# A helical minibinder against a TetR C-terminal domain

The starting design was a 63-residue minibinder that rested its second and third helices against the tetracycline repressor TetR C-terminal domain-containing protein from Pseudonocardia sp. MH-G8.

Target: MGRRADRRDHRAVDQHGLVGVYRLQWRLYRRHPWLAELLSVTRPPLVPEAMAHSEWTLQALDELGLPPPERTRAALALPALVRGLALGAAGELRAERETRMRTAQWWSVVDAEVSSLLGSGRLPRLAEVEQAAVVDDVDGVFDHALTTYLDGLSQTHPSGV

Starting design: MSKLVEELLEALESLSPEEIESVAEDALDDLRDEFADGENDEKFQRAAAKLFYIVLAYVAENR

Predicted starting complex, target first:
């Protein structure tokens, strides 16, 4: 723990440090979908390395100016954000394989109903989402969520009134 | 199997920062192969967690 904090001596210790480390978590989960599922099917394992990462996260949030209760909320929210999106991506890949192997016709029927609803004009904002070509950009969704969340913490959690 | 993963993680802790990244990626592939054989228990979860967070520590230090 202390050895890790000491080894950050010349890097920018700021919001970019948090973004970089949590983007790495995302990349590891994306390259290893089994990892997100393995680490998230139970309570997070309490290994010393995970505790050191939590301490590092709390230190970075402290340096952003978050008071203790807000640090705790953010330190719980950040890994949940990464894992939740990673689990969603891994689960979708698994569902596509199982459905295509067993019920390819089922996917076709669901898609047709979705297309009919989107073409009805009753769901105009949802129709825009399908056409925006960002619905399959799971990496872009992750980056948007992470950076927006951290930007919000820096702007919306002042210690003063 | 669990013993093998634990020994691998201890070896990672003794390596230089540059060596950690390469060995960690190889070890993640090895863990994946072990998991794909259907063996999934608490020891593998702990080993995967250790490796995952060691790699995070490495990158936090060596951007």
């Amino acid at each position: 723990m202390g050895r890790r904090a000491d080894r950050r001596d010349h890097r920018a210790v700021d919001q970019h440090g948090l973004v970089g480390v949590y983007r790495l978590q995302w990349r590891l989960y994306r390259r290893h979908p089994w990892l997100a599922e393995l680490l998230s099917v139970t309570r997070p394992p309490l290994v010393p390395e995970a505790m050191a990462h939590s301490e590092w996260t709390l230190q970075a949030l402290d340096e952003l100016g978050l008071p203790p209760p807000e640090r705790t909320r953010a330190a719980l929210a950040l890994p949940a954000l990464v894992r939740g999106l990673a689990l969603g991506a891994a689960g979708e890949l698994r569902a596509e394989r199982e459905t295509r192997m067993r019920t390819a016709q089922w996917w076709s029927v669901v898609d047709a109903e979705v297309s009919s609803l989107l073409g009805s004009g009753r769901l105009p904002r949802l129709a825009e989402v399908e056409q925006a070509a960002v619905v399959d950009d799971v990496d872009g969704v992750f980056d948007h969520a992470l950076t927006t969340y951290l930007d919000g913490l820096s702007q919306t959690h002042p210690s003063g009134v | 199997m669990s013993k093998l993963v634990e020994e691998l993680l201890e070896a990672l802790e003794s390596l230089s920062p540059e060596e950690i990244e390469s060995v960690a990626e190889d070890a993640l592939d090895d863990l994946r192969d072990e998991f794909a054989d259907g063996e999934n228990d608490e020891k593998f979860q702990r080993a995967a967690a250790k490796l995952f967070y060691i790699v995070l520590a490495y990158v936090a230090e060596n951007r």

Helix 3 supplied most of the interface. Binder F52 sat among target Q25, L28, Y29, L35 and L39, while binder Y53 and L56 both met target H53. From helix 2, binder L28 and R32 leaned against target W34. All structures and binding effects here were computed, not measured.

Each variant was built on and compared with the working design, the best sequence up to that point.

## L56R and N62Q

Our calculations indicated that L56R with N62Q strongly disfavored complex formation, and no reliable pose emerged. Binder L56 had touched target V21, L24, Q25 and H53, whereas binder N62 had no steady partner. A long, charged arginine probably suited that partly hydrophobic patch poorly.

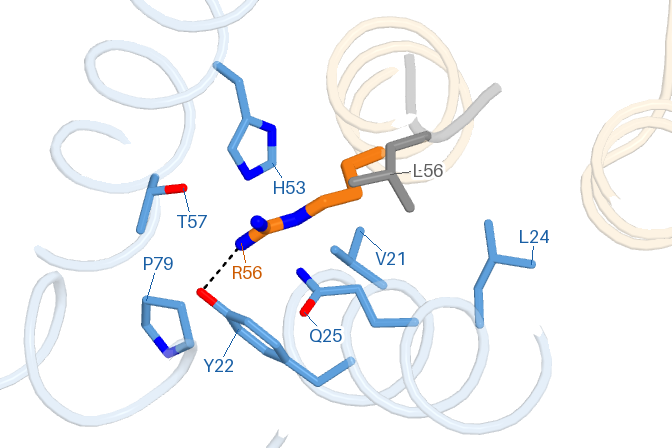
L56R is shown with the old side chain gray, the new one orange, and target residues including V21, L24, Q25 and H53 blue. Here and below, any dashes link polar atoms that lie close in one sampled model; the discussion ignores those that don't recur across predictions.

## Q45S and F52Y

The predicted affinity conferred by Q45S and F52Y trailed that of the working design, and the binder's placement became uncertain. Binder Q45 had hydrogen-bonded to the backbone of target L38, which serine may have been too short to reach. Tyrosine also added a hydroxyl to a ring with largely nonpolar surroundings.

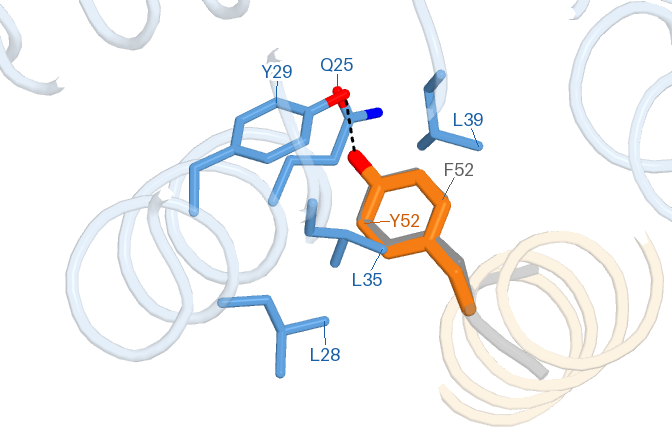
F52Y is shown among target Q25, L28, Y29, L35 and L39.

## R46E and K50E

With R46E and K50E, the modeled grip on the target tightened greatly, and both mutations entered the working design. Binder E46 settled against target P45, which arginine had only grazed. Binder E50 still touched target V47 and E49, but a salt bridge to the latter became a like-charge pairing. These contacts did not explain the gain.

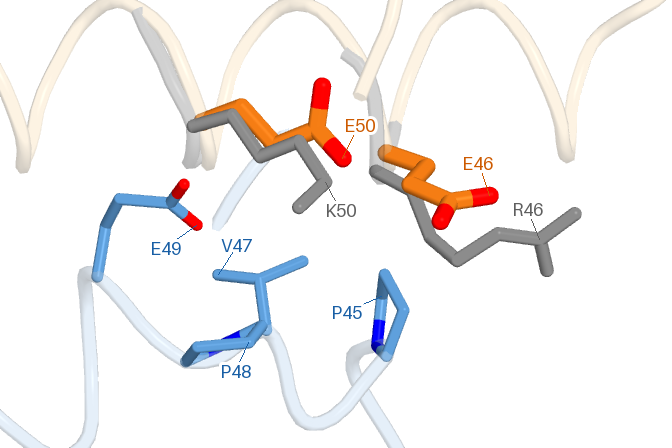
R46E and K50E are shown beside target P45, V47, P48 and E49.

## F52L and Y53G

Calculations indicated that F52L with Y53G was roughly neutral toward complex formation, and the pair was not kept. Leucine retained only target Q25, and glycine gave up nearly all of tyrosine's contacts. Binder Q45 lost its hydrogen bond, while binder E21 gained contact with target R27. So much lost packing made the neutral result hard to explain.

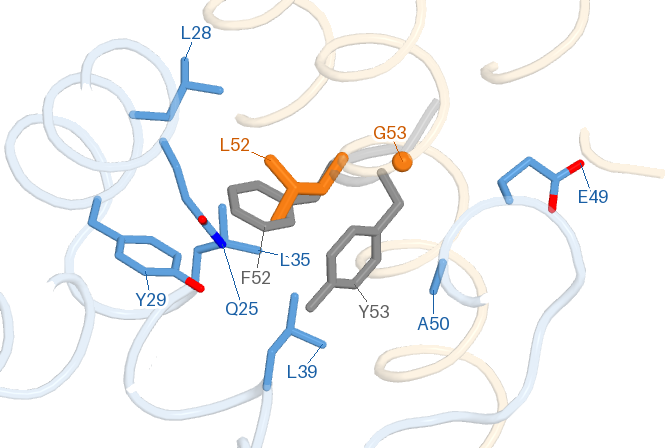
F52L and Y53G are shown with target Q25, L28, Y29, L35, L39, E49 and A50.

## R32G and L56K

With R32G and L56K, predicted affinity fell below that of the working design. Glycine largely vacated target W34, though binder L31 gained contact there. Lysine hydrogen-bonded to target Q25 and H53 but left V21, and binder D29 and Q45 lost hydrogen bonds. Glycine may have destabilized helix 2, or lysine's charge may have been costly to bury.

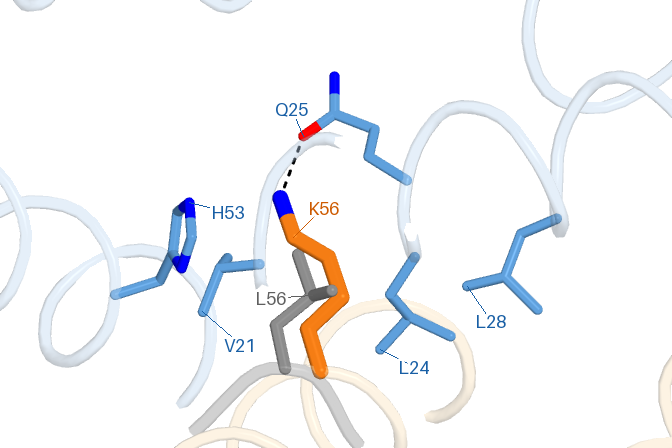
L56K is shown against target V21, L24, Q25, L28 and H53.

## E34Q and F44M

The modeled grip of the E34Q and F44M variant loosened sharply. Binder position 34 had no steady target contact before or after, and methionine touched target W34 and L38 as phenylalanine had. The contacts left the loss unexplained.

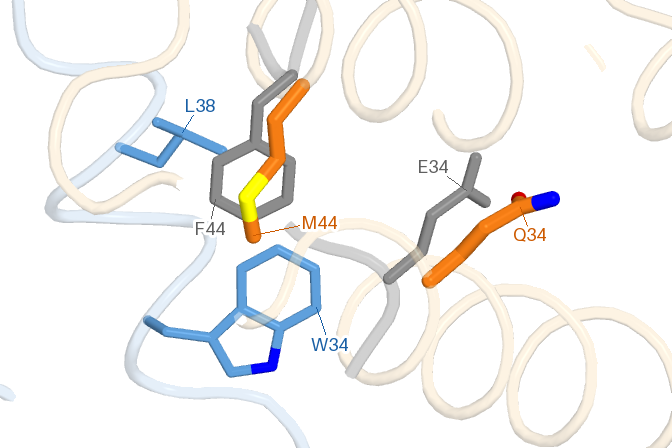
F44M and E34Q are shown with target W34 and L38.

## F44L and A49E

Our calculations indicated that F44L with A49E disfavored complex formation. Leucine kept target L38 but lost W34. The new glutamate pressed against target L39, which alanine had only brushed, and binder Q45 lost its hydrogen bond. Placing a carboxylate against this hydrophobic stretch of target loop was a plausible cost.

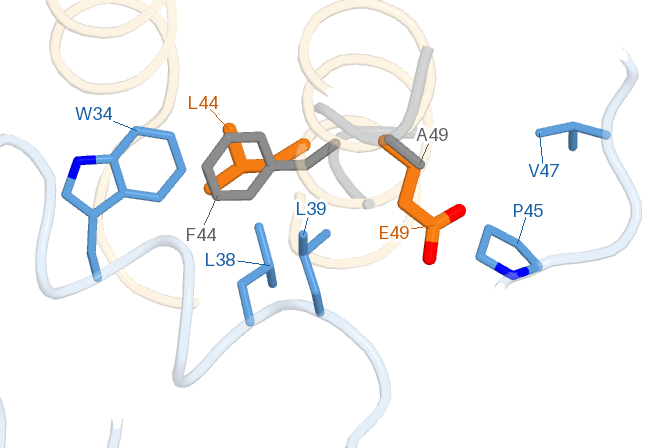
A49E and F44L are shown near target W34, L38, L39, P45 and V47.

## E25R and Y53D

The affinity predicted for E25R and Y53D lagged far behind that of the working design, with no dependable pose. Binder E25 had formed a salt bridge with target R31, and binder Y53 had covered target E49, A50 and H53. Each mutation could therefore have brought like charges together.

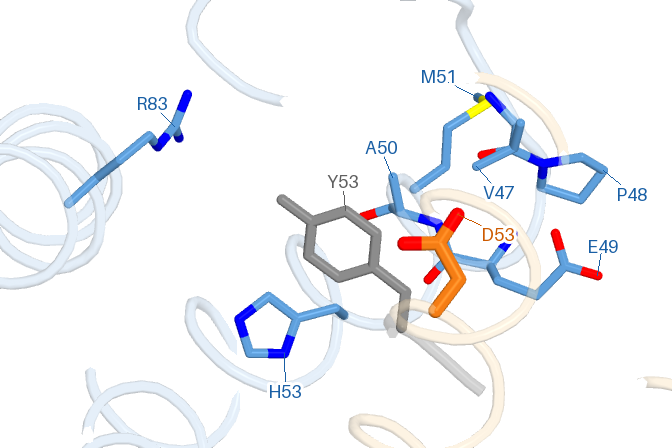
Y53D, laid onto the earlier design's pose, is shown near target residues including E49, A50 and H53.

## P17F and L28T

With P17F and L28T, the computed grip weakened greatly, and the binder could not be placed reliably. Binder P17 had made no steady contact, whereas binder L28 had nestled against target H32, W34 and L35. Threonine, being shorter, more polar and less suited to a helix, was the likelier cause.

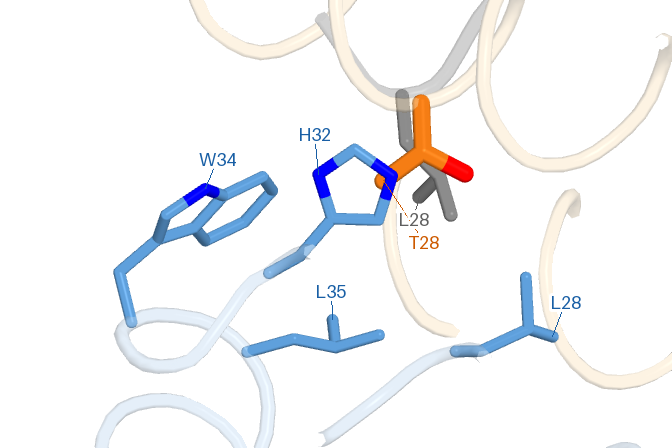
Binder L28T is shown facing target L28, H32, W34 and L35.

## L56N and A57N

Calculations indicated that L56N with A57N favored complex formation, and both were carried forward. Binder N56 gave up target V21 and L24 but hydrogen-bonded to Q25 and stayed against H53. Binder N57 touched target H53 and hydrogen-bonded to the backbone of target E49, where alanine had lacked a steady partner. Short, neutral amides appeared to suit these polar groups.

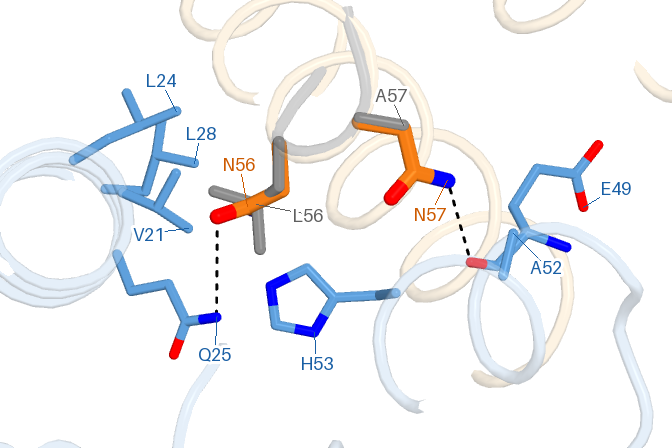
L56N and A57N are shown with target residues including L24, Q25, E49 and H53.

## E21K and N57R

The predicted affinity conferred by E21K and N57R fell far short of the working design's. Lysine turned a salt bridge with target R27 into a like-charge encounter, although binder E25 took up a bridge there. Arginine forfeited the hydrogen bond to the target backbone, and binder positions 56 and 57 both lost target H53. Either mutation could have been responsible.

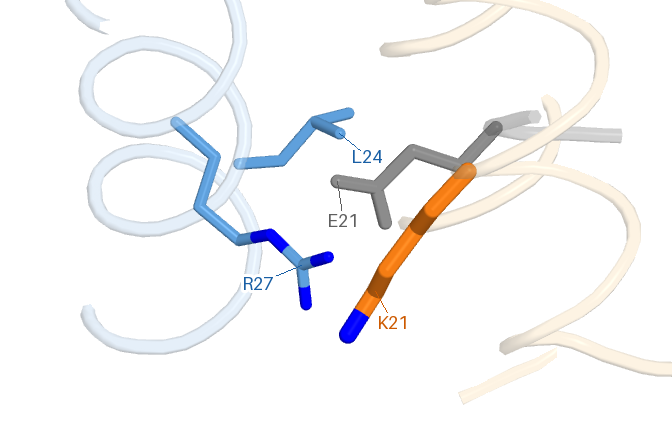
E21K is shown beside target L24 and R27.

## E25D and E46R

The modeled grip of the E25D and E46R variant tightened, and it became the working design. Binder E25 had by then only rested against target R31, whereas the shorter aspartate formed a salt bridge with it and a hydrogen bond to target H32. E46R restored the original arginine, now lying against target V47. The added polar contacts offered a plausible explanation, though neither mutation was tested alone.

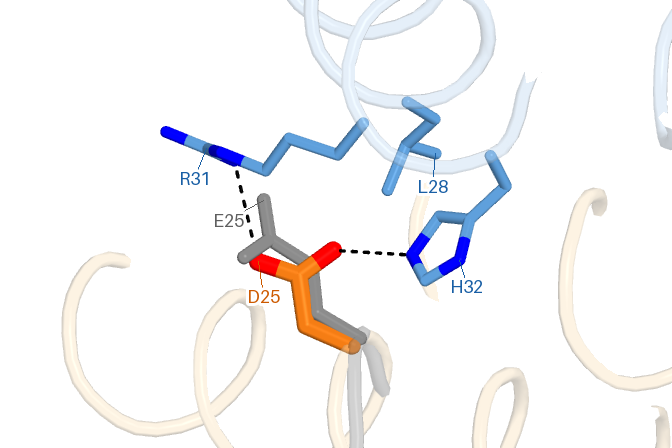
E25D is shown with target L28, R31 and H32.

## L28E and A49E

Our calculations indicated that L28E with A49E strongly disfavored complex formation, leaving no trustworthy pose. Binder L28 had touched target H32, W34 and L35, and binder A49 had touched target V47. Both largely nonpolar sites probably offered little compensation for stripping water from a carboxylate.

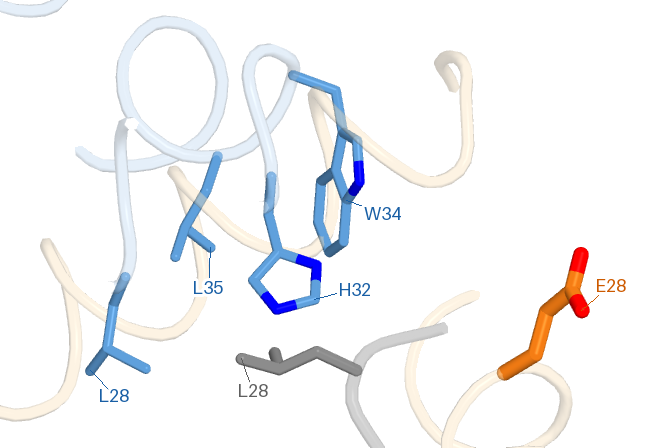
Binder L28E, laid onto the earlier design's pose, is shown with target L28, H32, W34 and L35.

## F44L and I54A

With F44L and I54A, predicted affinity roughly equaled that of the working design, which was retained. Leucine again lost target W34, but binder A48 gained contact with it. Alanine at 54 scarcely reached target E49, and binder D25 lost its salt bridge while settling against target H32. This tolerance pointed toward A49E as the liability in the earlier F44L variant, although the backgrounds differed.

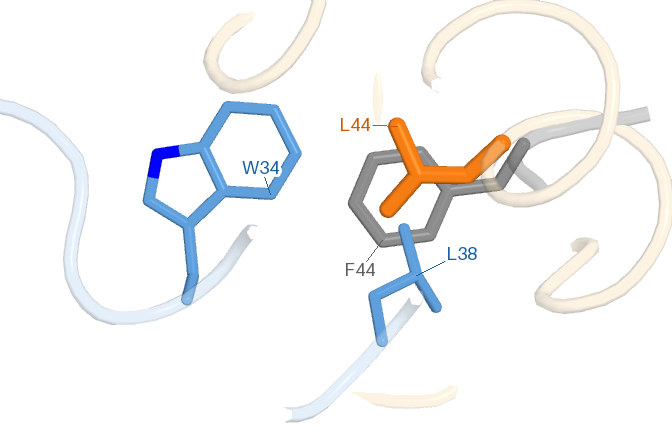
F44L is shown beside target W34 and L38.

## R32M and R46I

With R32M and R46I, the modeled grip neither tightened nor loosened appreciably, and neither mutation was kept. Methionine preserved the contact with target W34, suggesting that a long side chain sufficed without a charge. Isoleucine only skimmed target P45 and V47.

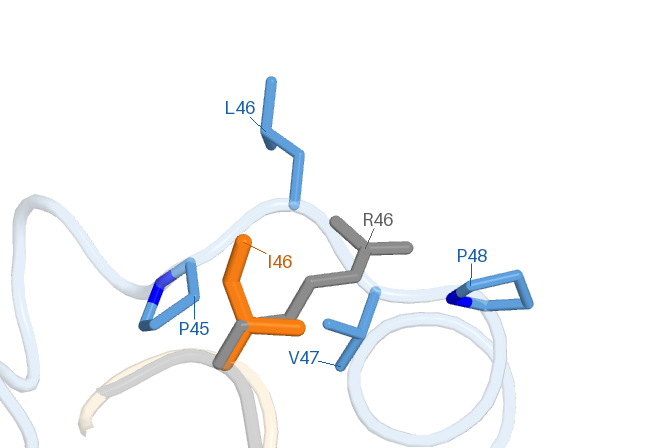
R46I is shown along target P45, L46, V47 and P48.

## E50V and F52S

Calculations indicated that E50V with F52S strongly disfavored complex formation, and the binder adopted a different pose. Valine lost the contact with target V47, while serine lay against target E49, away from phenylalanine's former pocket. Because leucine had been tolerated at 52, the loss of hydrophobic character was a likely contributor.

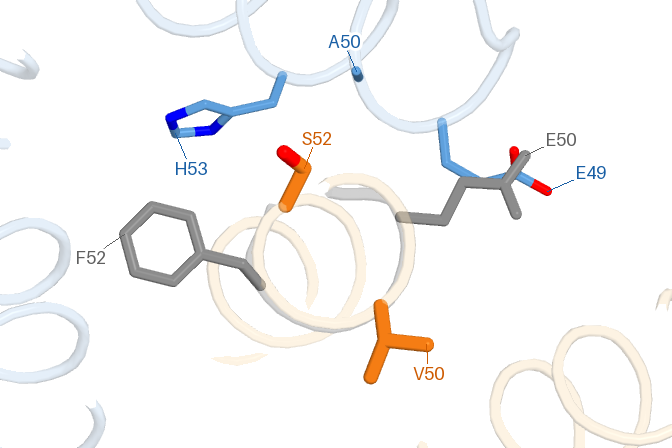
F52S and E50V are shown near target E49, A50 and H53, with the old binder laid onto the new pose.

## The final design: E25D, K50E, L56N and A57N

The best design carried these four net mutations and was predicted to bind far better than the start.

Final design: MSKLVEELLEALESLSPEEIESVADDALDDLRDEFADGENDEKFQRAAAELFYIVNNYVAENR

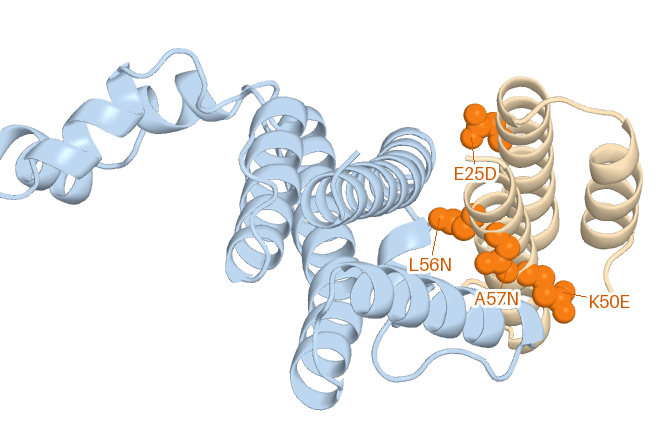
The final complex is shown with the target pale blue, the binder pale orange, and side chains that differ from the start as orange spheres.

## What the target wanted from a binder

Mutations came in pairs, so preferences at single positions remained inferences. On binder helix 2, the predictions favored acidic residues at 21 and 25, facing target R27 and R31, with aspartates at 25 and 29 hydrogen-bonding to target H32. They also favored leucine at 28 and a long side chain at 32, both against target W34.

On binder helix 3, they favored a hydrophobic residue at 52, glutamine at 45 reaching the target backbone, alanine at 49, and asparagines at 56 and 57 around target H53. Binder F44, Y53 and I54 added packing, though each tolerated a smaller replacement in one pairing. Position 46 was permissive, and glutamate at 50 accompanied a large gain without a structural explanation.

The predictions disfavored variants with positive charge at binder 21, 25, 56 or 57, acids at 28, 49 or 53, or hydroxyl-bearing side chains at 28 or 52. The E34Q and F44M pair also fared poorly despite keeping the same contacts.